# Design review: a minibinder against MsrB

The starting design is an 88-residue helical minibinder that sits against peptide methionine sulfoxide reductase MsrB, mostly on the target's loops. All structures and binding effects described here are computed predictions, not measurements.

Target sequence: MTDAADPPPLPANPLTLSDEDWRARLDPLAYEVLRRRGTERAFTGEYWNEKRPGLYRCRGCGAPLFDAAAKYESGTGWPSFWQPVDPAAIHLKEDRTLWMRRTEVLCARCGGHLGHVFDDGPEPTGKRYCLNSAALRLEPADPNEGGGASVTAPRTEG

Starting design: QKHRKLNPDDFKELEKALKKYKKEKKTPNGTKFRRQAMEILVKLEEEAEAMGNKKSLELIKLIQPKVQDSSQPVDIAFGLLRELERNQ

Folding the sequences together gives this model.
């Protein structure tokens, strides 16, 4: 049963999953970030310089979290957004360490750690949601659907 | 061919980037200088890790949040950089 290539389908309420269930479902880096509050190294994640349009979903539970239209270059080496798709998509929690107060950003559906939010973001919100690529999965939009009459090869993901 | 110490040119370039970031972090140029500083910090992190230089690695990881979080005083990063230089 262990080491199966595909874990069972996600339950309707992913808050019912144990930590061991998450460890079995997630690759090691995604598990370390989402469930152990780890942080990927700057400039190493899949999405720090990603520009494609689309929807960033929770890598653990698939919930929609951030639209690429809200993504911007912060200079930090992590993907940064100035708002979520919906305030209810995320949960904010105070995180105090040493002399710092930070606000942790969690996926509201599964409780997975995504990263932190800061007040140095651009208009209109002034917020920077600074997240780990390993906690996210981009569902890309077709980059040619809004580009006019040009015909391209059939589009699939990848 | 000795690679037991981190490259002092990178310390000079980091200091330049930090000075520009400190000056400009509330302007549009702040993003550029933040990125320059972060790129050098990651390079140093990778080198320190490859060398097994645990003390330098620890110091580099303490500098990074001072650039990542604009509410942090950049002067703390300069102090940590001085300690990193002394630790070579």
């Amino acid at each position: 049963m262990t080491d199966a290539a595909d874990p069972p389908p996600l339950p309707a309420n992913p808050l019912t999953l144990s930590d061991e269930d998450w460890r079995a479902r997630l690759d090691p880096l995604a598990y370390e970030v989402l469930r152990r509050r780890g942080t990927e190294r700057a400039f190493t994640g899949e999405y720090w310089n990603e520009k494609r349009p689309g929807l960033y979903r929770c890598r653990g539970c698939g919930a929609p979290l951030f639209d690429a239209a809200a993504k911007y270059e912060s200079g930090t080496g992590w993907p940064s957004f100035w708002q979520p798709v919906d305030p209810a998509a995320i949960h904010l929690k105070e995180d105090r360490t040493l002399w710092m107060r930070r606000t942790e950003v969690l996926c509201a559906r599964c409780g997975g750690h995504l990263g932190h939010v800061f007040d140095d973001g651009p208009e209109p919100t002034g917020k920077r949601y600074c997240l780990n690529s390993a906690a996210l999965r981009l569902e890309p939009a077709d980059p040619n659907e809004g580009g006019g009459a040009s015909v391209t090869a059939p589009r699939t993901e990848g | 061919q000795k690679h037991r110490k981190l490259n002092p040119d990178d310390f000079k370039e980091l200091e330049k980037a930090l000075k520009k970031y400190k000056k400009e972090k509330k302007t549009p140029n702040g993003t550029k200088f933040r990125r320059q500083a972060m790129e050098i910090l990651v390079k140093l992190e990778e080198e320190a890790e490859a060398m097994g230089n645990k003390k330098s690695l620890e110091l580099i990881k303490l500098i990074q949040p001072k650039v990542q979080d604009s509410s942090q005083p950049v002067d703390i990063a300069f102090g940590l950089l001085r300690e990193l230089e002394r630790n070579q």

The binder's helix 2 runs from Thr31, beside target Glu73 and Ser74, across target Phe43 and Trp78, to Glu45, Glu46 and Glu49, which form salt bridges with target Arg41. Binder Gln68 in helix 3, followed by Asp69 and Ser70 in a loop, makes a second patch against target Trp78, Phe118, Asp120 and Arg128.

## Step 1: p.Glu39Asp

Once p.Glu39Asp is made, the binder is predicted to grip the target far more loosely than the starting design does. Binder Glu39, in helix 2, rests against target Phe43, whereas the variant has no dependable placement. Aspartate keeps the charge but is one methylene shorter, so it may offer the ring too little nonpolar surface.

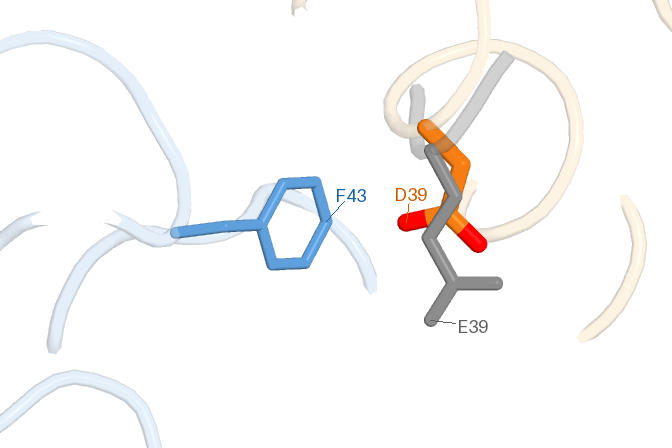
The p.Glu39Asp substitution beside target Phe43, with the old side chain gray, the new one orange and target residues blue. In every panel, a dashed line is a polar contact in that particular model; some don't hold up in repeat predictions, and the text doesn't count them.

## Step 2: p.Thr31Glu + p.Asp69Glu + p.Gln72Glu

In the model, p.Thr31Glu + p.Asp69Glu + p.Gln72Glu appears to impair binding severely. Binder Thr31 originally touches target Glu73 and Ser74, Asp69 meets target Phe118, and loop residue Gln72 grazes target Met100. The variant's position is uncertain. Added negative charge near target Glu73 could be repulsive, but the three effects cannot be separated.

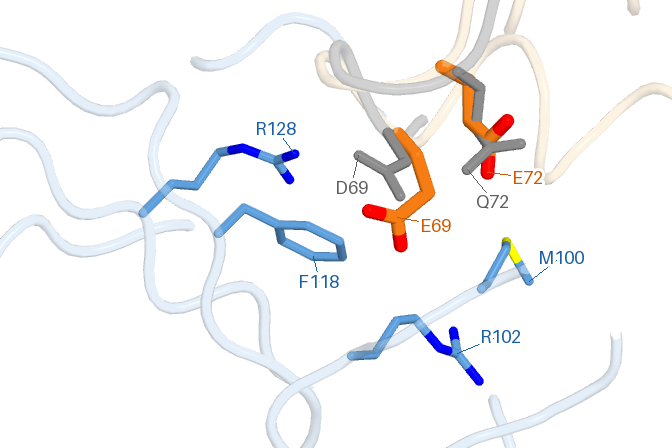
The p.Asp69Glu and p.Gln72Glu substitutions, overlaid on the earlier pose near target Met100, Arg102, Phe118 and Arg128.

## Step 3: p.Arg35Tyr + p.Val42Met + p.Glu49Trp

Adding p.Arg35Tyr + p.Val42Met + p.Glu49Trp should make predicted binding much weaker. All three lie in helix 2, where Arg35 contacts target Phe43, Trp48 and Gly75, Val42 contacts target Arg41 and Phe43, and Glu49 pairs with target Arg41. No reliable complex emerges; crowding and the removal of charges are both possible causes.

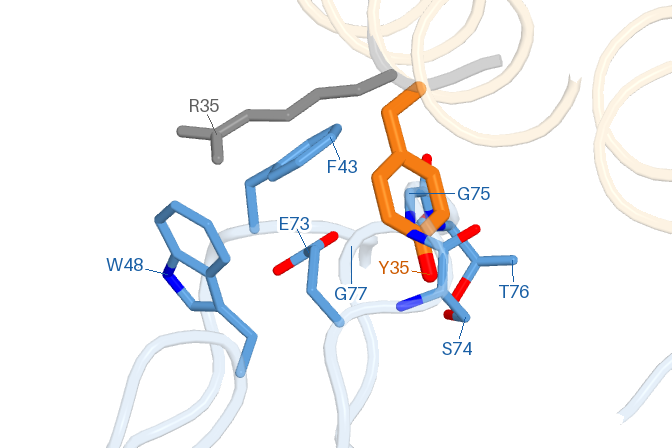
The p.Arg35Tyr substitution, overlaid on the earlier pose near target Phe43, Trp48, Glu73 and Gly75.

## Step 4: p.Arg35Tyr

Modeling suggests that, with p.Arg35Tyr alone, the binder loses much of its affinity. Its placement is again unresolved, so this substitution could by itself account for the previous result. Arginine's flexible stem may fit beside target Phe43 and Trp48 in a way a rigid ring cannot.

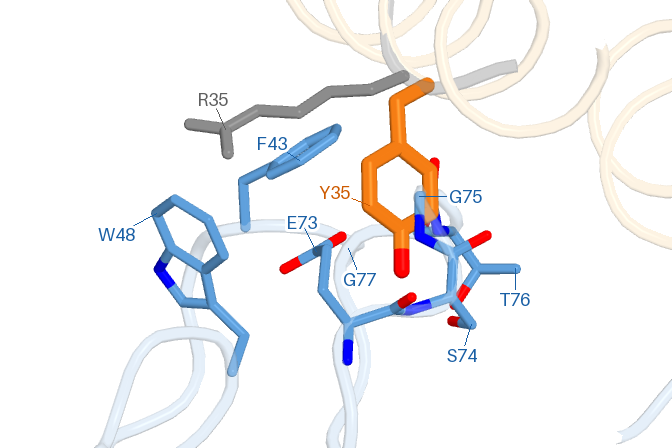
The p.Arg35Tyr substitution, overlaid on the earlier pose beside target Phe43, Trp48 and Gly75.

## Step 5: p.Arg35Phe

With p.Arg35Phe, the binder is expected to hold the target far more loosely than the starting design does. Phenylalanine also yields no convincing arrangement, so tyrosine's hydroxyl is unlikely to be the problem. Both rings give up arginine's reach and positive charge, and either could disturb this residue's backbone hydrogen bond to target Gly75.

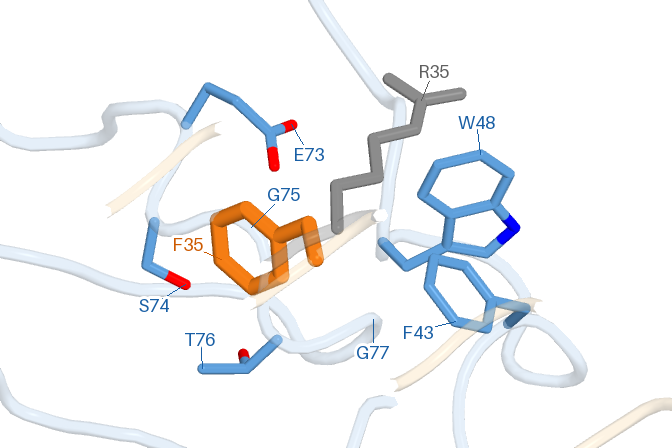
The p.Arg35Phe substitution, overlaid on the earlier pose beside target Phe43, Trp48 and Gly75.

## Step 6: p.Arg34Leu + p.Met38Leu + p.Glu39Asp

The combination p.Arg34Leu + p.Met38Leu + p.Glu39Asp appears to impair modeled binding greatly. In helix 2, Arg34 forms a salt bridge with target Asp120 and a hydrogen bond to the target's Ser74 backbone, neither possible for leucine's side chain. Binder Met38 nestles against target Phe43, Thr76 and Trp78. The variant cannot be placed reliably, but since Asp39 alone has that effect, neither leucine can be judged.

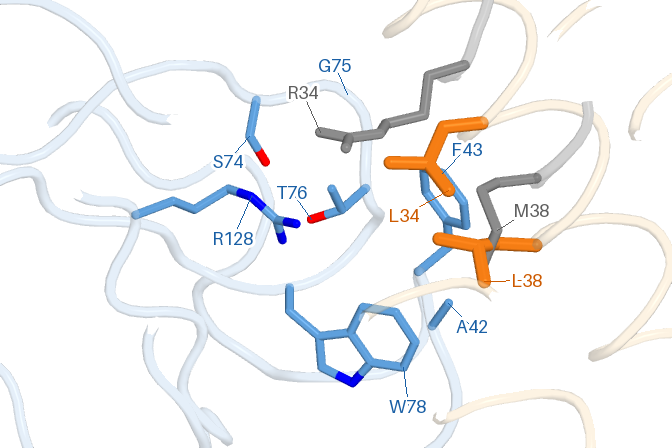
The p.Arg34Leu and p.Met38Leu substitutions near target Phe43, Ser74, Thr76 and Trp78.

## Step 7: p.Glu49Gln

Adding p.Glu49Gln is expected to make binding much weaker. Binder residue 49 trades its salt bridge with target Arg41 for a hydrogen bond, and binder Glu46 no longer packs against that arginine. Glutamine is nearly glutamate's shape, which suggests that the charge matters here.

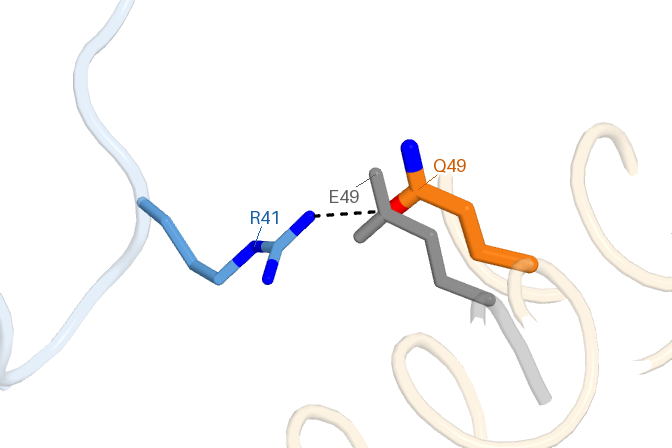
The p.Glu49Gln substitution beside target Arg41.

## Step 8: p.Leu62Gly

Modeling suggests that, upon p.Leu62Gly, the binder gains affinity. Neither leucine nor glycine at this helix 3 position touches the target consistently, so the contacts do not explain the gain. The substitution is kept, giving a new best design so far.

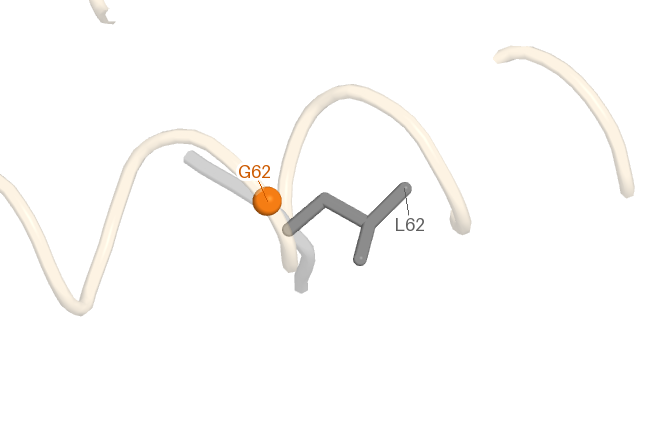
The p.Leu62Gly substitution, with no target residue close enough to be drawn.

## Step 9: p.Arg35Asp

Once p.Arg35Asp is made, the predicted grip is far looser than that of the best design so far. Arginine's contacts with target Phe43, Trp48 and Gly75 give way to an uncertain placement. Short, acidic aspartate fares as the rings do, suggesting a need for length and positive charge near target Glu73.

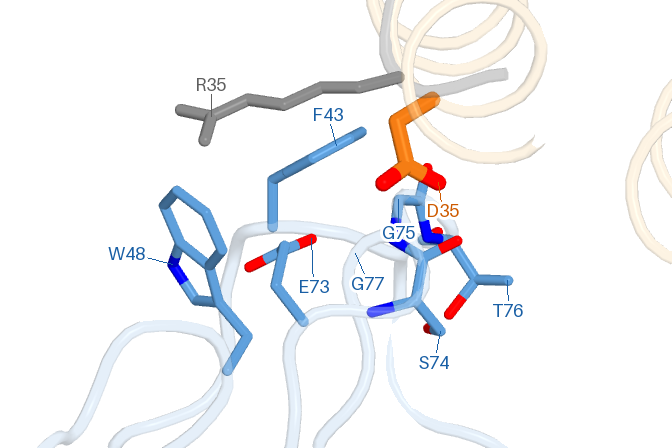
The p.Arg35Asp substitution, overlaid on the earlier pose near target Phe43, Trp48, Glu73 and Gly75.

## Step 10: p.Met38Ile + p.Glu39Gln + p.Glu45Lys

Together, p.Met38Ile + p.Glu39Gln + p.Glu45Lys appear to reduce computed binding sharply. Beforehand, binder Met38 and Glu39 both lie against target Phe43, while Glu45 only brushes target Arg41; afterward, no trustworthy complex forms. Branched isoleucine may fit less well than methionine, and lysine may repel the arginine, but neither is tested alone.

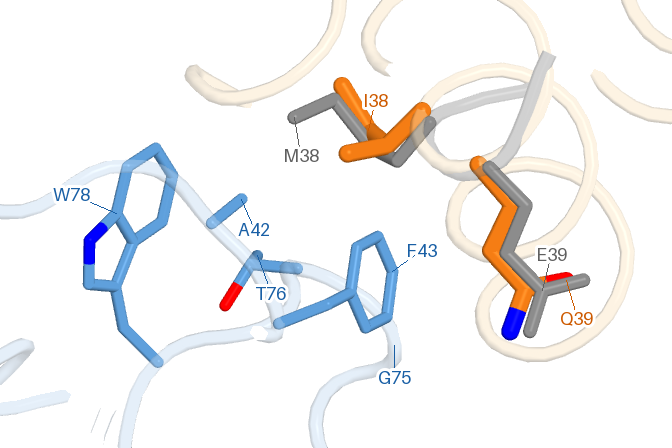
The p.Met38Ile and p.Glu39Gln substitutions, overlaid on the earlier pose near target Phe43, Thr76 and Trp78.

## Step 11: p.Arg35Gln + p.Met38Glu + p.Gln68Tyr

Adding p.Arg35Gln + p.Met38Glu + p.Gln68Tyr should leave modeled binding far weaker. Besides removing binder Arg35, this puts a charge where Met38 meets the target's aromatic rings. It also enlarges Gln68, which leans on target Trp78 and makes a backbone hydrogen bond with target Arg128. Any of these could explain why the variant finds no clear position.

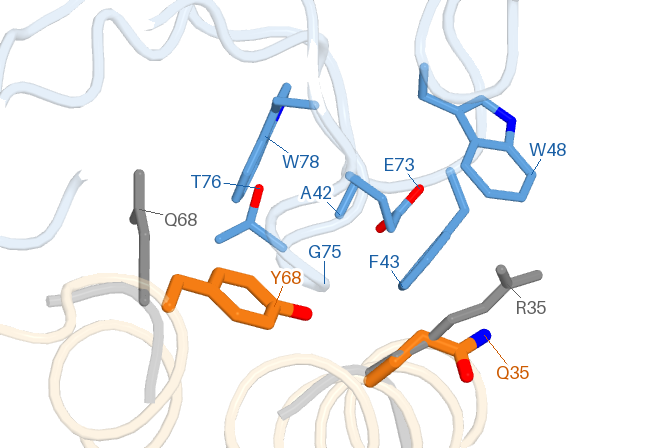
The p.Arg35Gln and p.Gln68Tyr substitutions, overlaid on the earlier pose near target Phe43, Trp48, Gly75 and Trp78.

## Step 12: p.Glu39Lys + p.Glu46Ile + p.Lys66Tyr

Modeling suggests that, upon p.Glu39Lys + p.Glu46Ile + p.Lys66Tyr, the binder gains affinity. Binder Lys39 maintains contact with target Phe43, and Ile46 still lies against target Arg41, though without glutamate's salt bridge. In helix 3, where Lys66 has no consistent partner, Tyr66 hydrogen-bonds to target Trp99 and rests on target Met100.

Nearby, binder Arg35 leaves target Trp48 and gains a salt bridge with target Glu73, while binder Val42 and Glu45 add packing against target Ala42 and Arg41, respectively. The wider interface may explain the gain, but no single substitution can take the credit. All three join Gly62 in the best design so far.

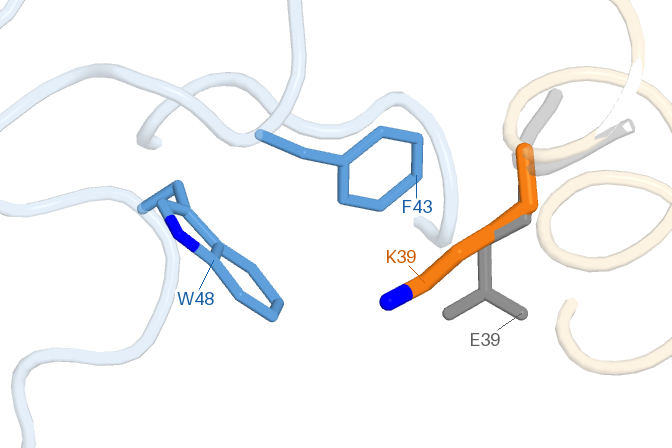
The p.Glu39Lys substitution beside target Phe43 and Trp48.

## Step 13: p.Pro65Ala

With p.Pro65Ala, the binder is predicted to grip about as tightly as the best design so far. Both side chains at this helix 3 position touch target Met100, so proline's ring seems dispensable. The design keeps Pro65.

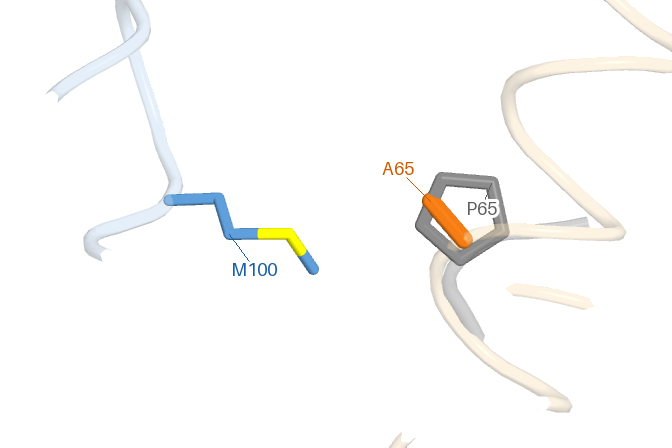
The p.Pro65Ala substitution beside target Met100.

## Step 14: p.Arg34Ala

In the model, p.Arg34Ala appears to impair binding heavily. Alanine loses the links to target Asp120, Ser74 and Thr76, and only skims target Gly75. Binder Met38 also exchanges target Thr76 for Ala42. Arginine's polar bonds and packing seem to outweigh any repulsion from nearby target Arg128.

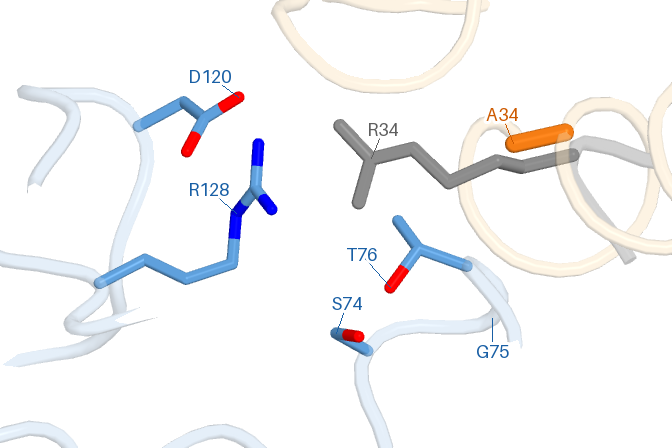
The p.Arg34Ala substitution near target Ser74, Gly75, Thr76, Asp120 and Arg128.

## Step 15: p.Glu45Gly

Adding p.Glu45Gly should make predicted binding much weaker. Binder Glu45 both packs against and forms a salt bridge with target Arg41, whereas the glycine variant has no well-defined placement. Losing that side chain is a plausible cause, although glycine could also loosen helix 2.

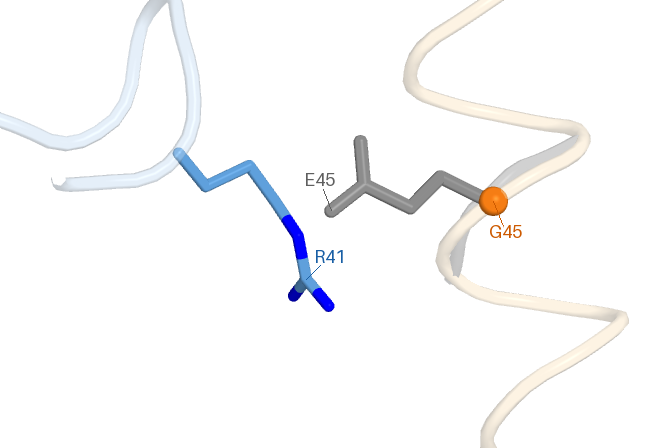
The p.Glu45Gly substitution, overlaid on the earlier pose beside target Arg41.

## Step 16: p.Lys39Phe

Modeling suggests that, upon p.Lys39Phe, the binder roughly retains its affinity. Phenylalanine meets target Phe43, as lysine and glutamate do. Given the result with shorter aspartate, reach and nonpolar surface probably matter more here than charge. Lys39 stays.

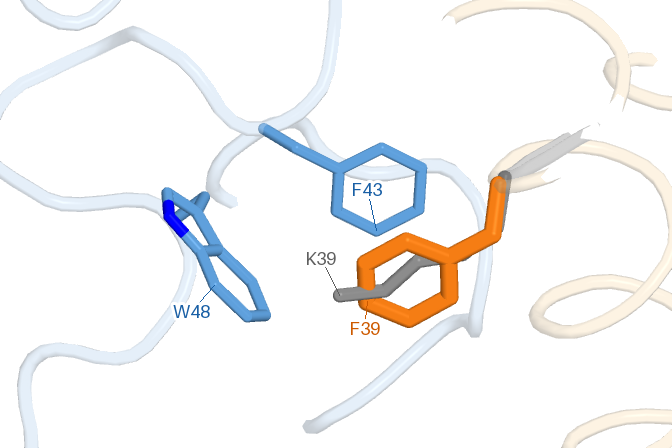
The p.Lys39Phe substitution beside target Phe43 and Trp48.

## Step 17: p.Arg34Gln + p.Arg35Gln + p.Glu45Ala

Once p.Arg34Gln + p.Arg35Gln + p.Glu45Ala is made, the expected grip is far looser than that of the best design so far. These neutral side chains cannot keep the salt bridges to target Asp120, Glu73 and Arg41, respectively, and the binder's position becomes uncertain. The result fits the single substitutions at these sites, without showing which loss dominates.

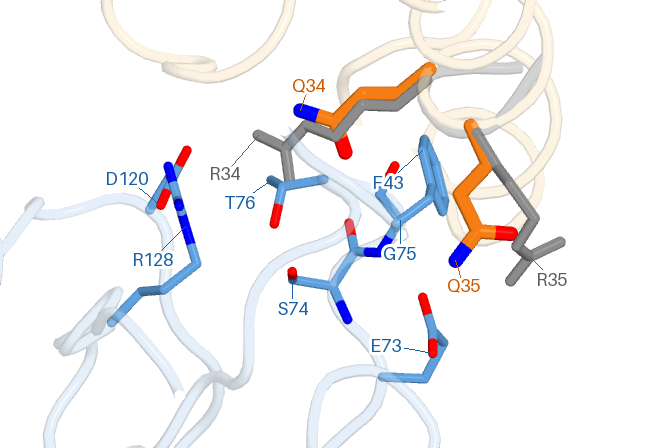
The p.Arg34Gln and p.Arg35Gln substitutions, overlaid on the earlier pose near target Phe43, Glu73, Ser74 and Asp120.

## The final design and what MsrB favors

The best design overall comes from step 12 and carries p.Glu39Lys + p.Glu46Ile + p.Leu62Gly + p.Lys66Tyr. It is predicted to bind far better than the starting design, with a confidently modeled interface.

Final design: QKHRKLNPDDFKELEKALKKYKKEKKTPNGTKFRRQAMKILVKLEIEAEAMGNKKSLELIKGIQPYVQDSSQPVDIAFGLLRELERNQ

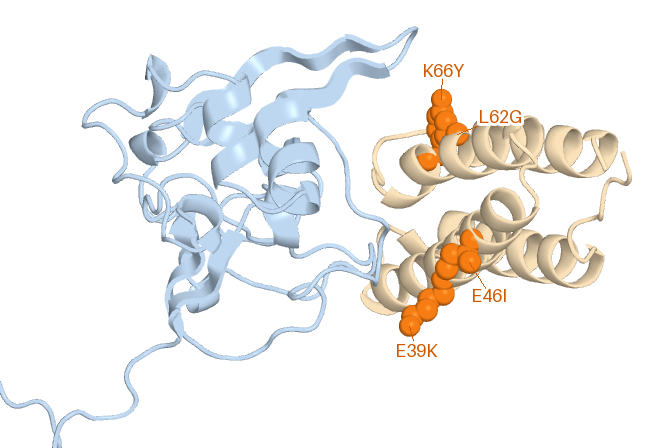
The final complex, with the target pale blue, the binder pale orange and side chains that differ from the start as orange spheres.

The predictions favor a helix 2 with charged anchors at both ends of its contact face: Arg34 and Arg35 toward target Asp120 and Glu73, and Glu45 and Glu49 toward target Arg41. Between them, binder Met38 and Val42 supply nonpolar contact with target Phe43, though neither is varied alone. Position 39 accepts long or aromatic side chains, and position 46 can be hydrophobic in the combination tested.

Helix 3 extends the interface to target Trp99 and Met100 through Tyr66, with proline or alanine at 65, while binder residues 68 to 70 cover target Trp78, Phe118, Asp120 and Arg128. Gly62 is favored for reasons the contacts leave open. The predictions argue against aromatic or acidic residues at binder position 35, aspartate at 39, stripping the side chain from 34 or 45, and neutralizing 49.